User: The target is UPF0738 protein MJG50_12915 from Bacillaceae.

Target sequence: MQKHIEINNFQLLNDKLMLEGNCSNISTDSLKASGQMLVDSDSYAFIYKLENEQEYIYVRLTIELWTALKNVINNRLPVVLQLNGLKIELENIIEELTYLISNIEGNANYGEEMVAKVEEAFL

Starting nanobody, numbered sequentially: QLQLVESGGGLVQAGGSLRLSCTASGSAKVMGWFRQGPGKEREFVASIYIRLGVTRYVDSVKGRFTISRDNAKNTLYLQMNSLKSEDTAVYYCAARIRGYQREFDHWGKGTRVTVSS

Here is the predicted structure of the unmutated complex.
């Protein structure tokens, strides 16, 4: 069963985007950013992969975050995830996100609604 | 069949400037510049995501080179300032047409830049 972190709060600051996530069932020992992202087109989310020694943990970046993520791209801001006092910078997120957006743009393989939502939010 | 034609190469003294152009015959999602110096492997210089406008640069050219695009003329530029002898290379225009791959898949024939001391 794939472990997920849902973002329950965020704050766009002048110098960074802060994300707050819930990790009650996830070990934070050795937890780090993988620098890799995926798309979940069925649930309209971008996925940032964290990893520990045993598995990947998926941080879900759903539609309500996309306006903030557009600002991250435009202003080249770092993104920091906070989990019960642990802070992890989501390394490489701008590069991965811009790559994924370029994949989705005009690409019916992702489904019409996903393409439309991404194009509206970022392009 | 995307075609890429570079121009603007030449001989320039160290500290000088040069602007390279690349005219594309069609659309791309990403365009960029690579270079190959004497005895070296081809290296990435700069790229731009056409619709997002996001640019990337290799560290050795940051602050000195600027990538830009004229959408009306379908032309990519590389403004090279404060040129150094190590910038001597054949510069290649490159493009990625498809959004599902990371590799550049279309290449120009290159334009030669020589920086003299």
């Amino acid at each position: 069963m794939q472990k997920h972190i849902e973002i329950n709060n965020f704050q766009l600051l002048n110098d960074k985007l802060m994300l707050e996530g819930n990790c009650s069932n996830i070990s934070t020992d050795s937890l780090k950013a993988s620098g890799q992202m995926l798309v979940d087109s069925d649930s309209y989310a971008f996925i940032y992969k964290l990893e520990n020694e045993q598995e990947y943990i998926y941080v879900r970046l759903t539609i309500e975050l996309w306006t903030a993520l557009k600002n991250v791209i435009n202003n080249r801001l770092p993104v920091v995830l906070q989990l019960n006092g642990l802070k992890i910078e989501l390394e490489n997120i701008i590069e991965e996100l811009t790559y994924l957006i370029s994949n989705i743009e005009g690409n019916a393989n992702y489904g019409e609604e996903m393409v439309a939502k991404v194009e509206e939010a970022f392009l | 069949q995307l075609q890429l034609v570079e121009s603007g190469g030449g001989l320039v003294q160290a500290g000088g400037s040069l602007r390279l152009s690349c005219t594309a015959s069609g659309s791309a999602k990403v365009m960029g510049w690579f270079r190959q110096g004497p005895g070296k492997e081809r290296e990435f210089v700069a790229s731009i995501y056409i619709r997002l406008g996001v640019t990337r640069y290799v560290d050795s050219v940051k602050g000195r080179f600027t990538i830009s695009r004229d959408n009306a003329k379908n032309t990519l530029y590389l403004q090279m300032n404060s040129l150094k002898s190590e910038d001597t290379a054949v510069y290649y225009c490159a493009a990625r047409i498809r959004g599902y791959q990371r590799e550049f898949d279309h290449w120009g024939k290159g334009t030669r830049v020589t920086v003299s001391s």

Model: All structures and outcomes here are computed predictions, not laboratory measurements.

User: What does Leu52Phe + Arg56Lys + Arg96Lys do to the binder?

Model: It is predicted to diminish binding. Originally, Leu52 rests against target Thr98, Ile101 and Leu123, Arg56 pairs with target Glu95, and Arg96 hydrogen-bonds to target Ser102. The variant has no reliable pose, so the cause is unclear, though preserving charge and hydrophobicity evidently isn't enough.

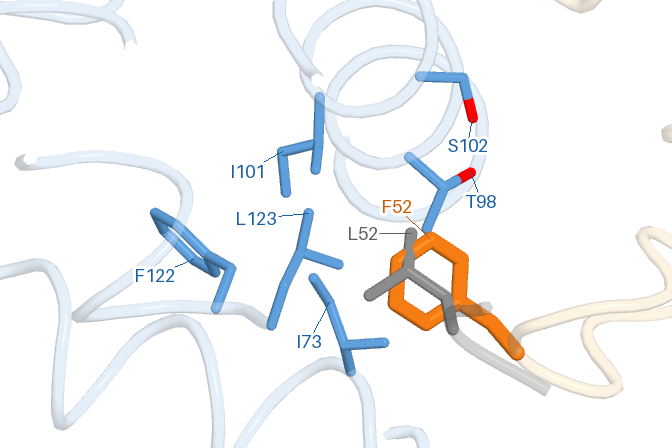
Leu52Phe near target Thr98, Ile101 and Leu123, with the old side chain gray, the new orange and the target blue. Throughout, dashed lines are the polar contacts of just the one model drawn; only those that persist from model to model count as bonds in the text.

User: And Tyr49Phe + Arg56Tyr + Phe104Tyr?

Model: The calculation favors it, making it the best design so far. In CDR2, Phe49 keeps the packing against target Thr98, Tyr99 and Ser102. Tyr56 still touches target Glu95 but trades the salt bridge for a hydrogen bond to target Thr98. Binder position 104 makes no lasting contact either way. No single edit can be credited.

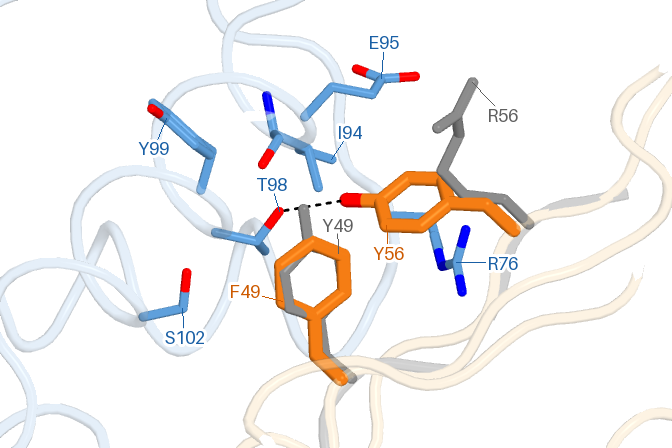
Tyr49Phe + Arg56Tyr beside target Glu95, Thr98, Tyr99 and Ser102.

User: What about Phe49Met + Gly99Arg + Tyr100Leu?

Model: That is predicted to be very damaging. It removes the ring lying against the target helix and alters CDR3 where Gly99's backbone bonds to target Asn103. The new contacts cannot be modelled with confidence.

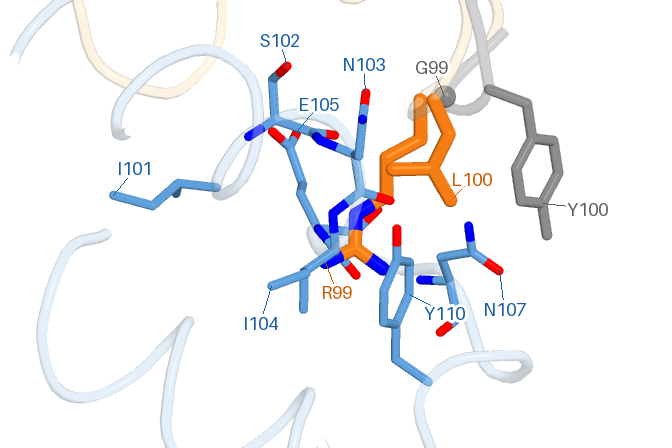
Gly99Arg + Tyr100Leu, laid onto the earlier pose near target Asn103, Asn107 and Tyr110.

User: How does Gly99Thr fare alone?

Model: It is predicted to boost binding and is carried forward. Threonine lacks glycine's backbone bond and only grazes target Asn103 and Asn107. Elsewhere, the salt bridge to target Glu105 passes from binder Arg51 to Lys29, and binder Leu52 exchanges target Ile101 for Phe122. Being less flexible than glycine, threonine may steady the loop.

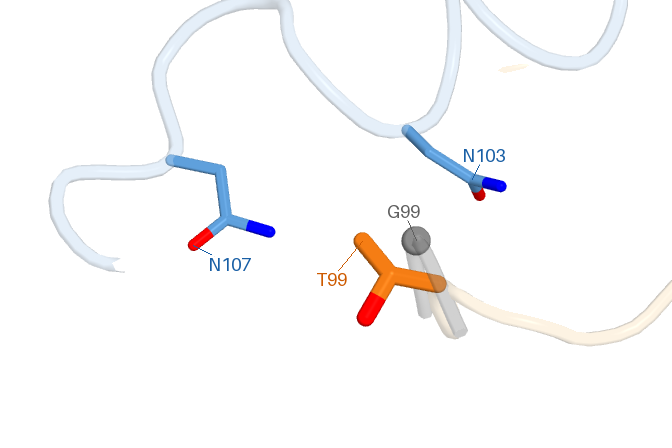
Gly99Thr beside target Asn103 and Asn107.

User: And next door, Tyr100Gln?

Model: The edit is predicted to be tolerated, with no real gain, so Tyr100 stays. Glutamine keeps the backbone hydrogen bond to target Asn103 while losing the bond to Asn107 and the packing against Tyr110, which suggests those contacts are dispensable.

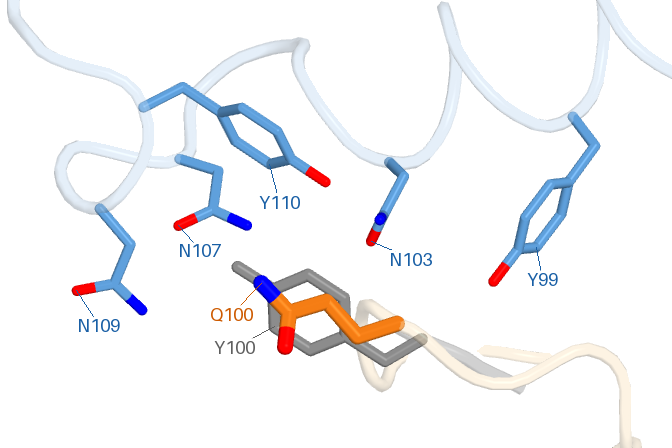
Tyr100Gln among target Asn103, Asn107 and Tyr110.

User: What happens with Thr55Ile?

Model: It is strongly disfavored by the calculation. Both residues bond to target Arg76 through the backbone, so the contacts don't explain the drop. This CDR2 position may need a small, polar side chain.

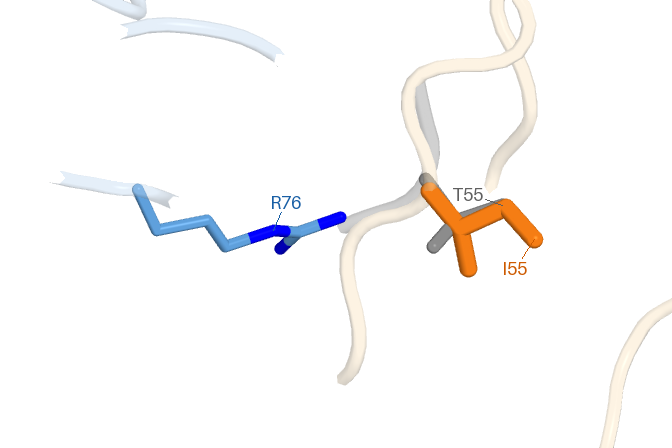
Thr55Ile next to target Arg76.

User: And Arg102Tyr?

Model: This is predicted to diminish binding sharply. The CDR3 arginine forms a salt bridge with target Glu96 and leans on target Tyr99. The variant has no dependable pose, plausibly because tyrosine cannot supply the positive charge.

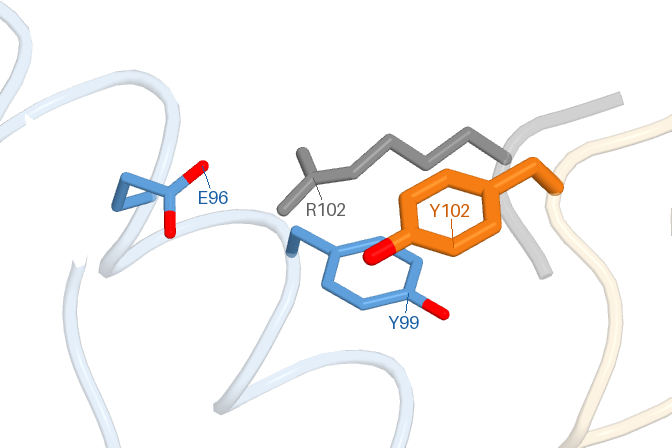
Arg102Tyr facing target Glu96 and Tyr99.

User: What does Phe49Tyr do?

Model: It is predicted to be advantageous and gives the best design so far. Phe49 at this stage touches target Thr98 and Ser102, while tyrosine also reaches Tyr99. Its hydroxyl may suit this partly polar surface, and the earlier gain with Phe49 perhaps comes from the accompanying edits.

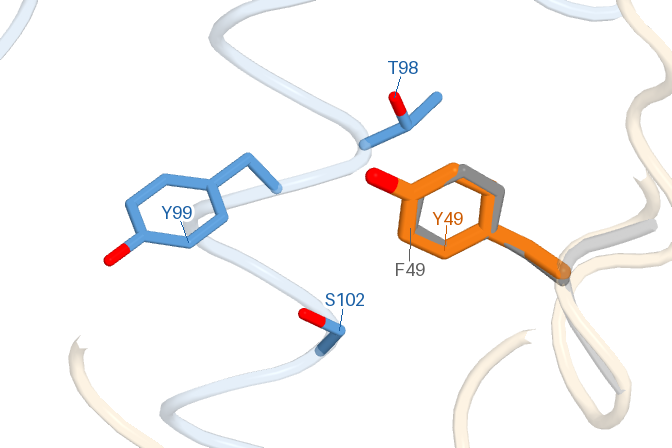
Phe49Tyr against target Thr98, Tyr99 and Ser102.

User: How about Thr99Gly?

Model: The calculation heavily disfavors it. Glycine regains its backbone bond to target Asn103, and binder Arg96 adds contacts with target Tyr99 and Asn103. However, binder Lys29 loses its salt bridge to target Glu105, and binder Leu52 shifts from target Phe122 back to Ile101. Threonine's value may lie in how it positions the rest of the binder.

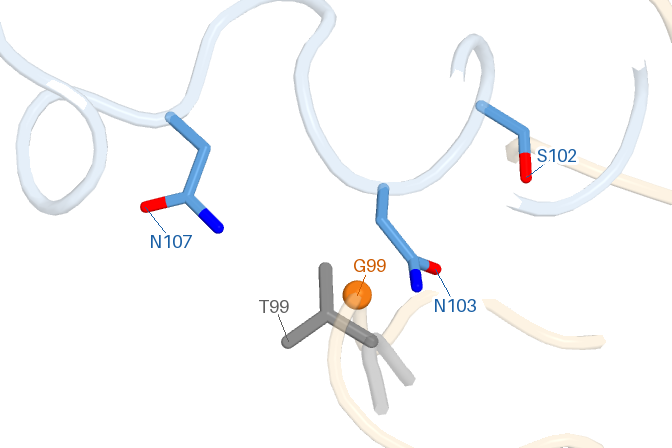
Thr99Gly near target Ser102, Asn103 and Asn107.

User: And Gln101Met?

Model: It is predicted to be harmful. The backbone hydrogen bond to target Tyr99 survives, so the contacts offer no explanation. A polar side chain may simply suit this part of CDR3 better.

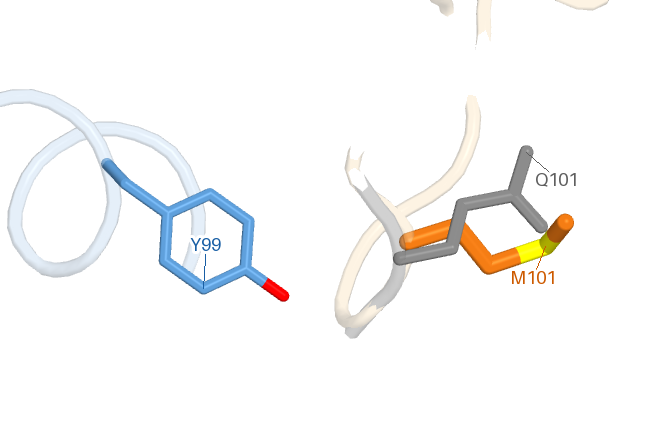
Gln101Met beside target Tyr99.

User: What does Tyr100Gln do with Tyr49 in place?

Model: Again it is predicted to be harmless but no better, and it is not kept. Glutamine retains the backbone bond to target Asn103, loses the bonds to Tyr99 and Asn107, and hydrogen-bonds to Tyr110 instead of packing there. Binder Thr99 also settles against target Asn103, perhaps offsetting the losses.

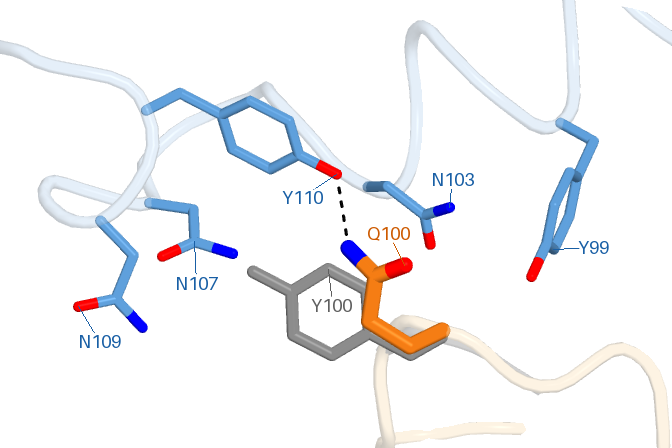
Tyr100Gln near target Tyr99, Asn103, Asn107 and Tyr110.

User: What about Tyr49Arg + Arg96Tyr + Tyr100Phe?

Model: Together they are predicted to be severely damaging. The binder gives up Tyr49's ring against the helix, the Arg96 side chain that bonds to target Ser102, and Tyr100's hydroxyl. No trustworthy pose emerges, and the effects can't be separated.

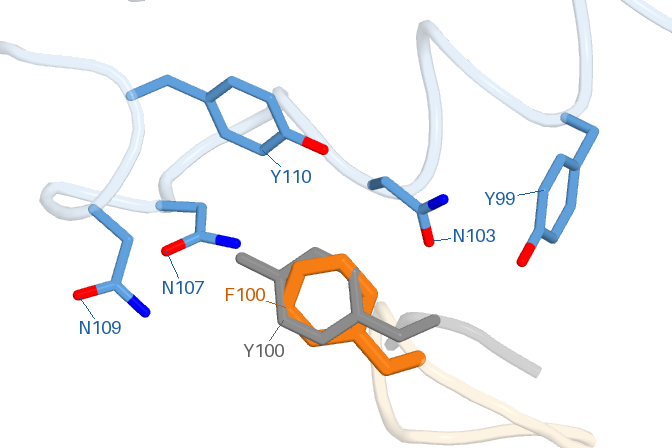
Tyr100Phe, laid onto the earlier pose near target Asn103, Asn107 and Tyr110.

User: And Lys29Ser + Tyr49Lys + Gln101Tyr?

Model: This design is strongly disfavored by the calculation, and its placement is uncertain. Serine cannot reproduce the salt bridge from Lys29 in CDR1 to target Glu105, and Lys49 puts a charge where a ring packs. Either could matter, as could added bulk at 101, whose backbone bonds to target Tyr99 before the edit.

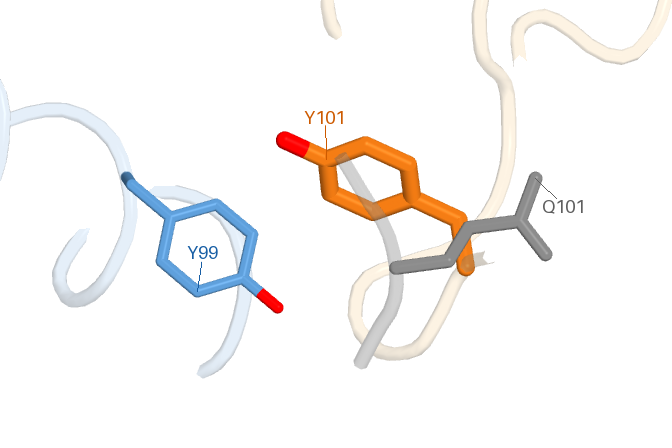
Gln101Tyr, laid onto the earlier pose beside target Tyr99.

User: How does Leu52Asn + Thr99Pro + Tyr100Leu do?

Model: It is predicted to diminish binding greatly, leaving no convincing pose. Leu52 sits against target Ile73, Thr98, Phe122 and Leu123, a mostly hydrophobic patch that probably suits asparagine poorly. Proline may also distort the loop that brings binder residue 100 to target Asn103.

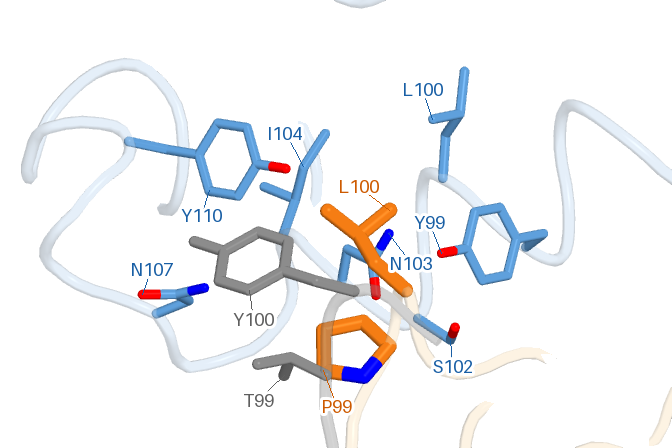
Thr99Pro + Tyr100Leu, laid onto the earlier pose near target Asn103, Asn107 and Tyr110.

User: And Arg51Phe + Tyr56Arg + Tyr100Arg?

Model: The combination is predicted to be very harmful. It removes Arg51's salt bridge to target Glu119, along with the tyrosines that bond to target Thr98 and pack against target Tyr110. Where the replacements sit is unresolved, and none can be blamed alone.

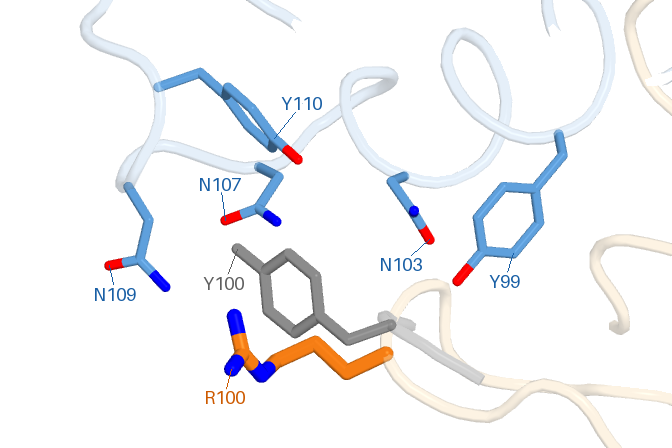
Tyr100Arg, laid onto the earlier pose near target Asn103, Asn107 and Tyr110.

User: What about Leu52Ile + Tyr100His + Gln101Thr?

Model: These edits are predicted to be helpful and are kept. Ile52 holds on to target Ile73 and Leu123 but leaves Thr98 and Phe122. His100 keeps the backbone bond to target Asn103 and the packing against Asn103 and Tyr110, trading bonds to Tyr99 and Asn107 for a bond to Tyr110. Thr101 preserves the backbone bond to target Tyr99, and binder Thr99 now rests on target Asn103. The gain belongs to the set as a whole.

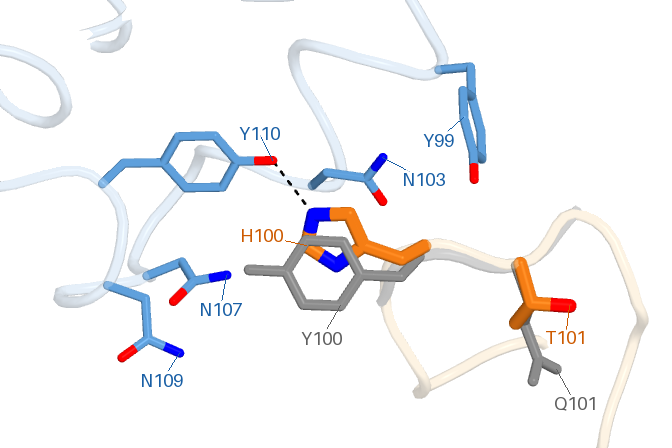
Tyr100His + Gln101Thr beside target Tyr99, Asn103 and Tyr110.

User: And Tyr49Met?

Model: It is predicted to be highly damaging. Tyrosine spans target Thr98, Tyr99 and Ser102, whereas methionine reaches only Thr98. A flexible chain seems a poor substitute for a broad ring on this helix.

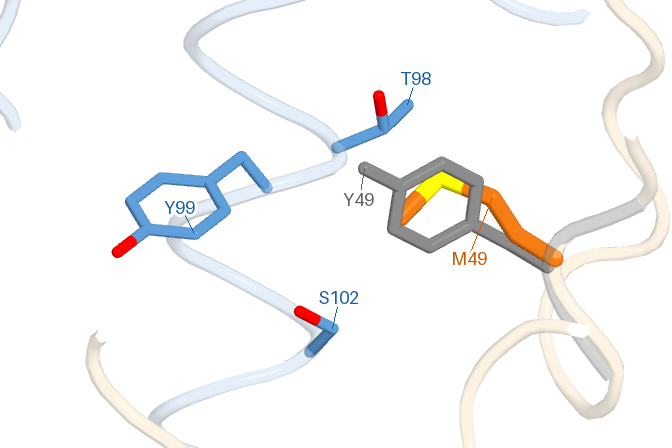
Tyr49Met against target Thr98, Tyr99 and Ser102.

User: Which design is best overall?

Model: The one carrying Leu52Ile + Arg56Tyr + Gly99Thr + Tyr100His + Gln101Thr + Phe104Tyr. The calculation favors it far above the start and models its interface confidently.

Final sequence: QLQLVESGGGLVQAGGSLRLSCTASGSAKVMGWFRQGPGKEREFVASIYIRIGVTYYVDSVKGRFTISRDNAKNTLYLQMNSLKSEDTAVYYCAARIRTHTREYDHWGKGTRVTVSS

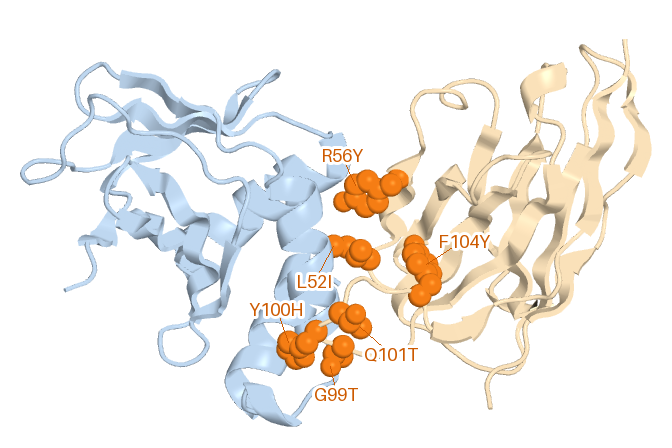
The final complex, with the target pale blue, the binder pale orange and side chains that differ from the start as orange spheres.

User: What does this target want from a binder?

Model: The predictions favor an aromatic ring at binder position 49, preferably tyrosine, across target Thr98, Tyr99 and Ser102, and arginine at binder 102 against target Glu96. They also favor threonine over isoleucine at binder 55 and over glycine at binder 99. Single edits support each of these.

Less directly, they favor a branched aliphatic residue at binder 52 near target Ile73 and Leu123, and tyrosine at 56 beside target Glu95 and Thr98. Binder Lys29 and Arg51 supply positive charges for target Glu105 and Glu119, while binder Arg96 bonds to target Ser102. Binder position 100 accepts tyrosine, glutamine or histidine, all keeping the backbone bond to target Asn103.

The predictions argue against methionine at binder 49 or 101 and, from combined edits only, against a positive charge at 49 or a polar residue at 52.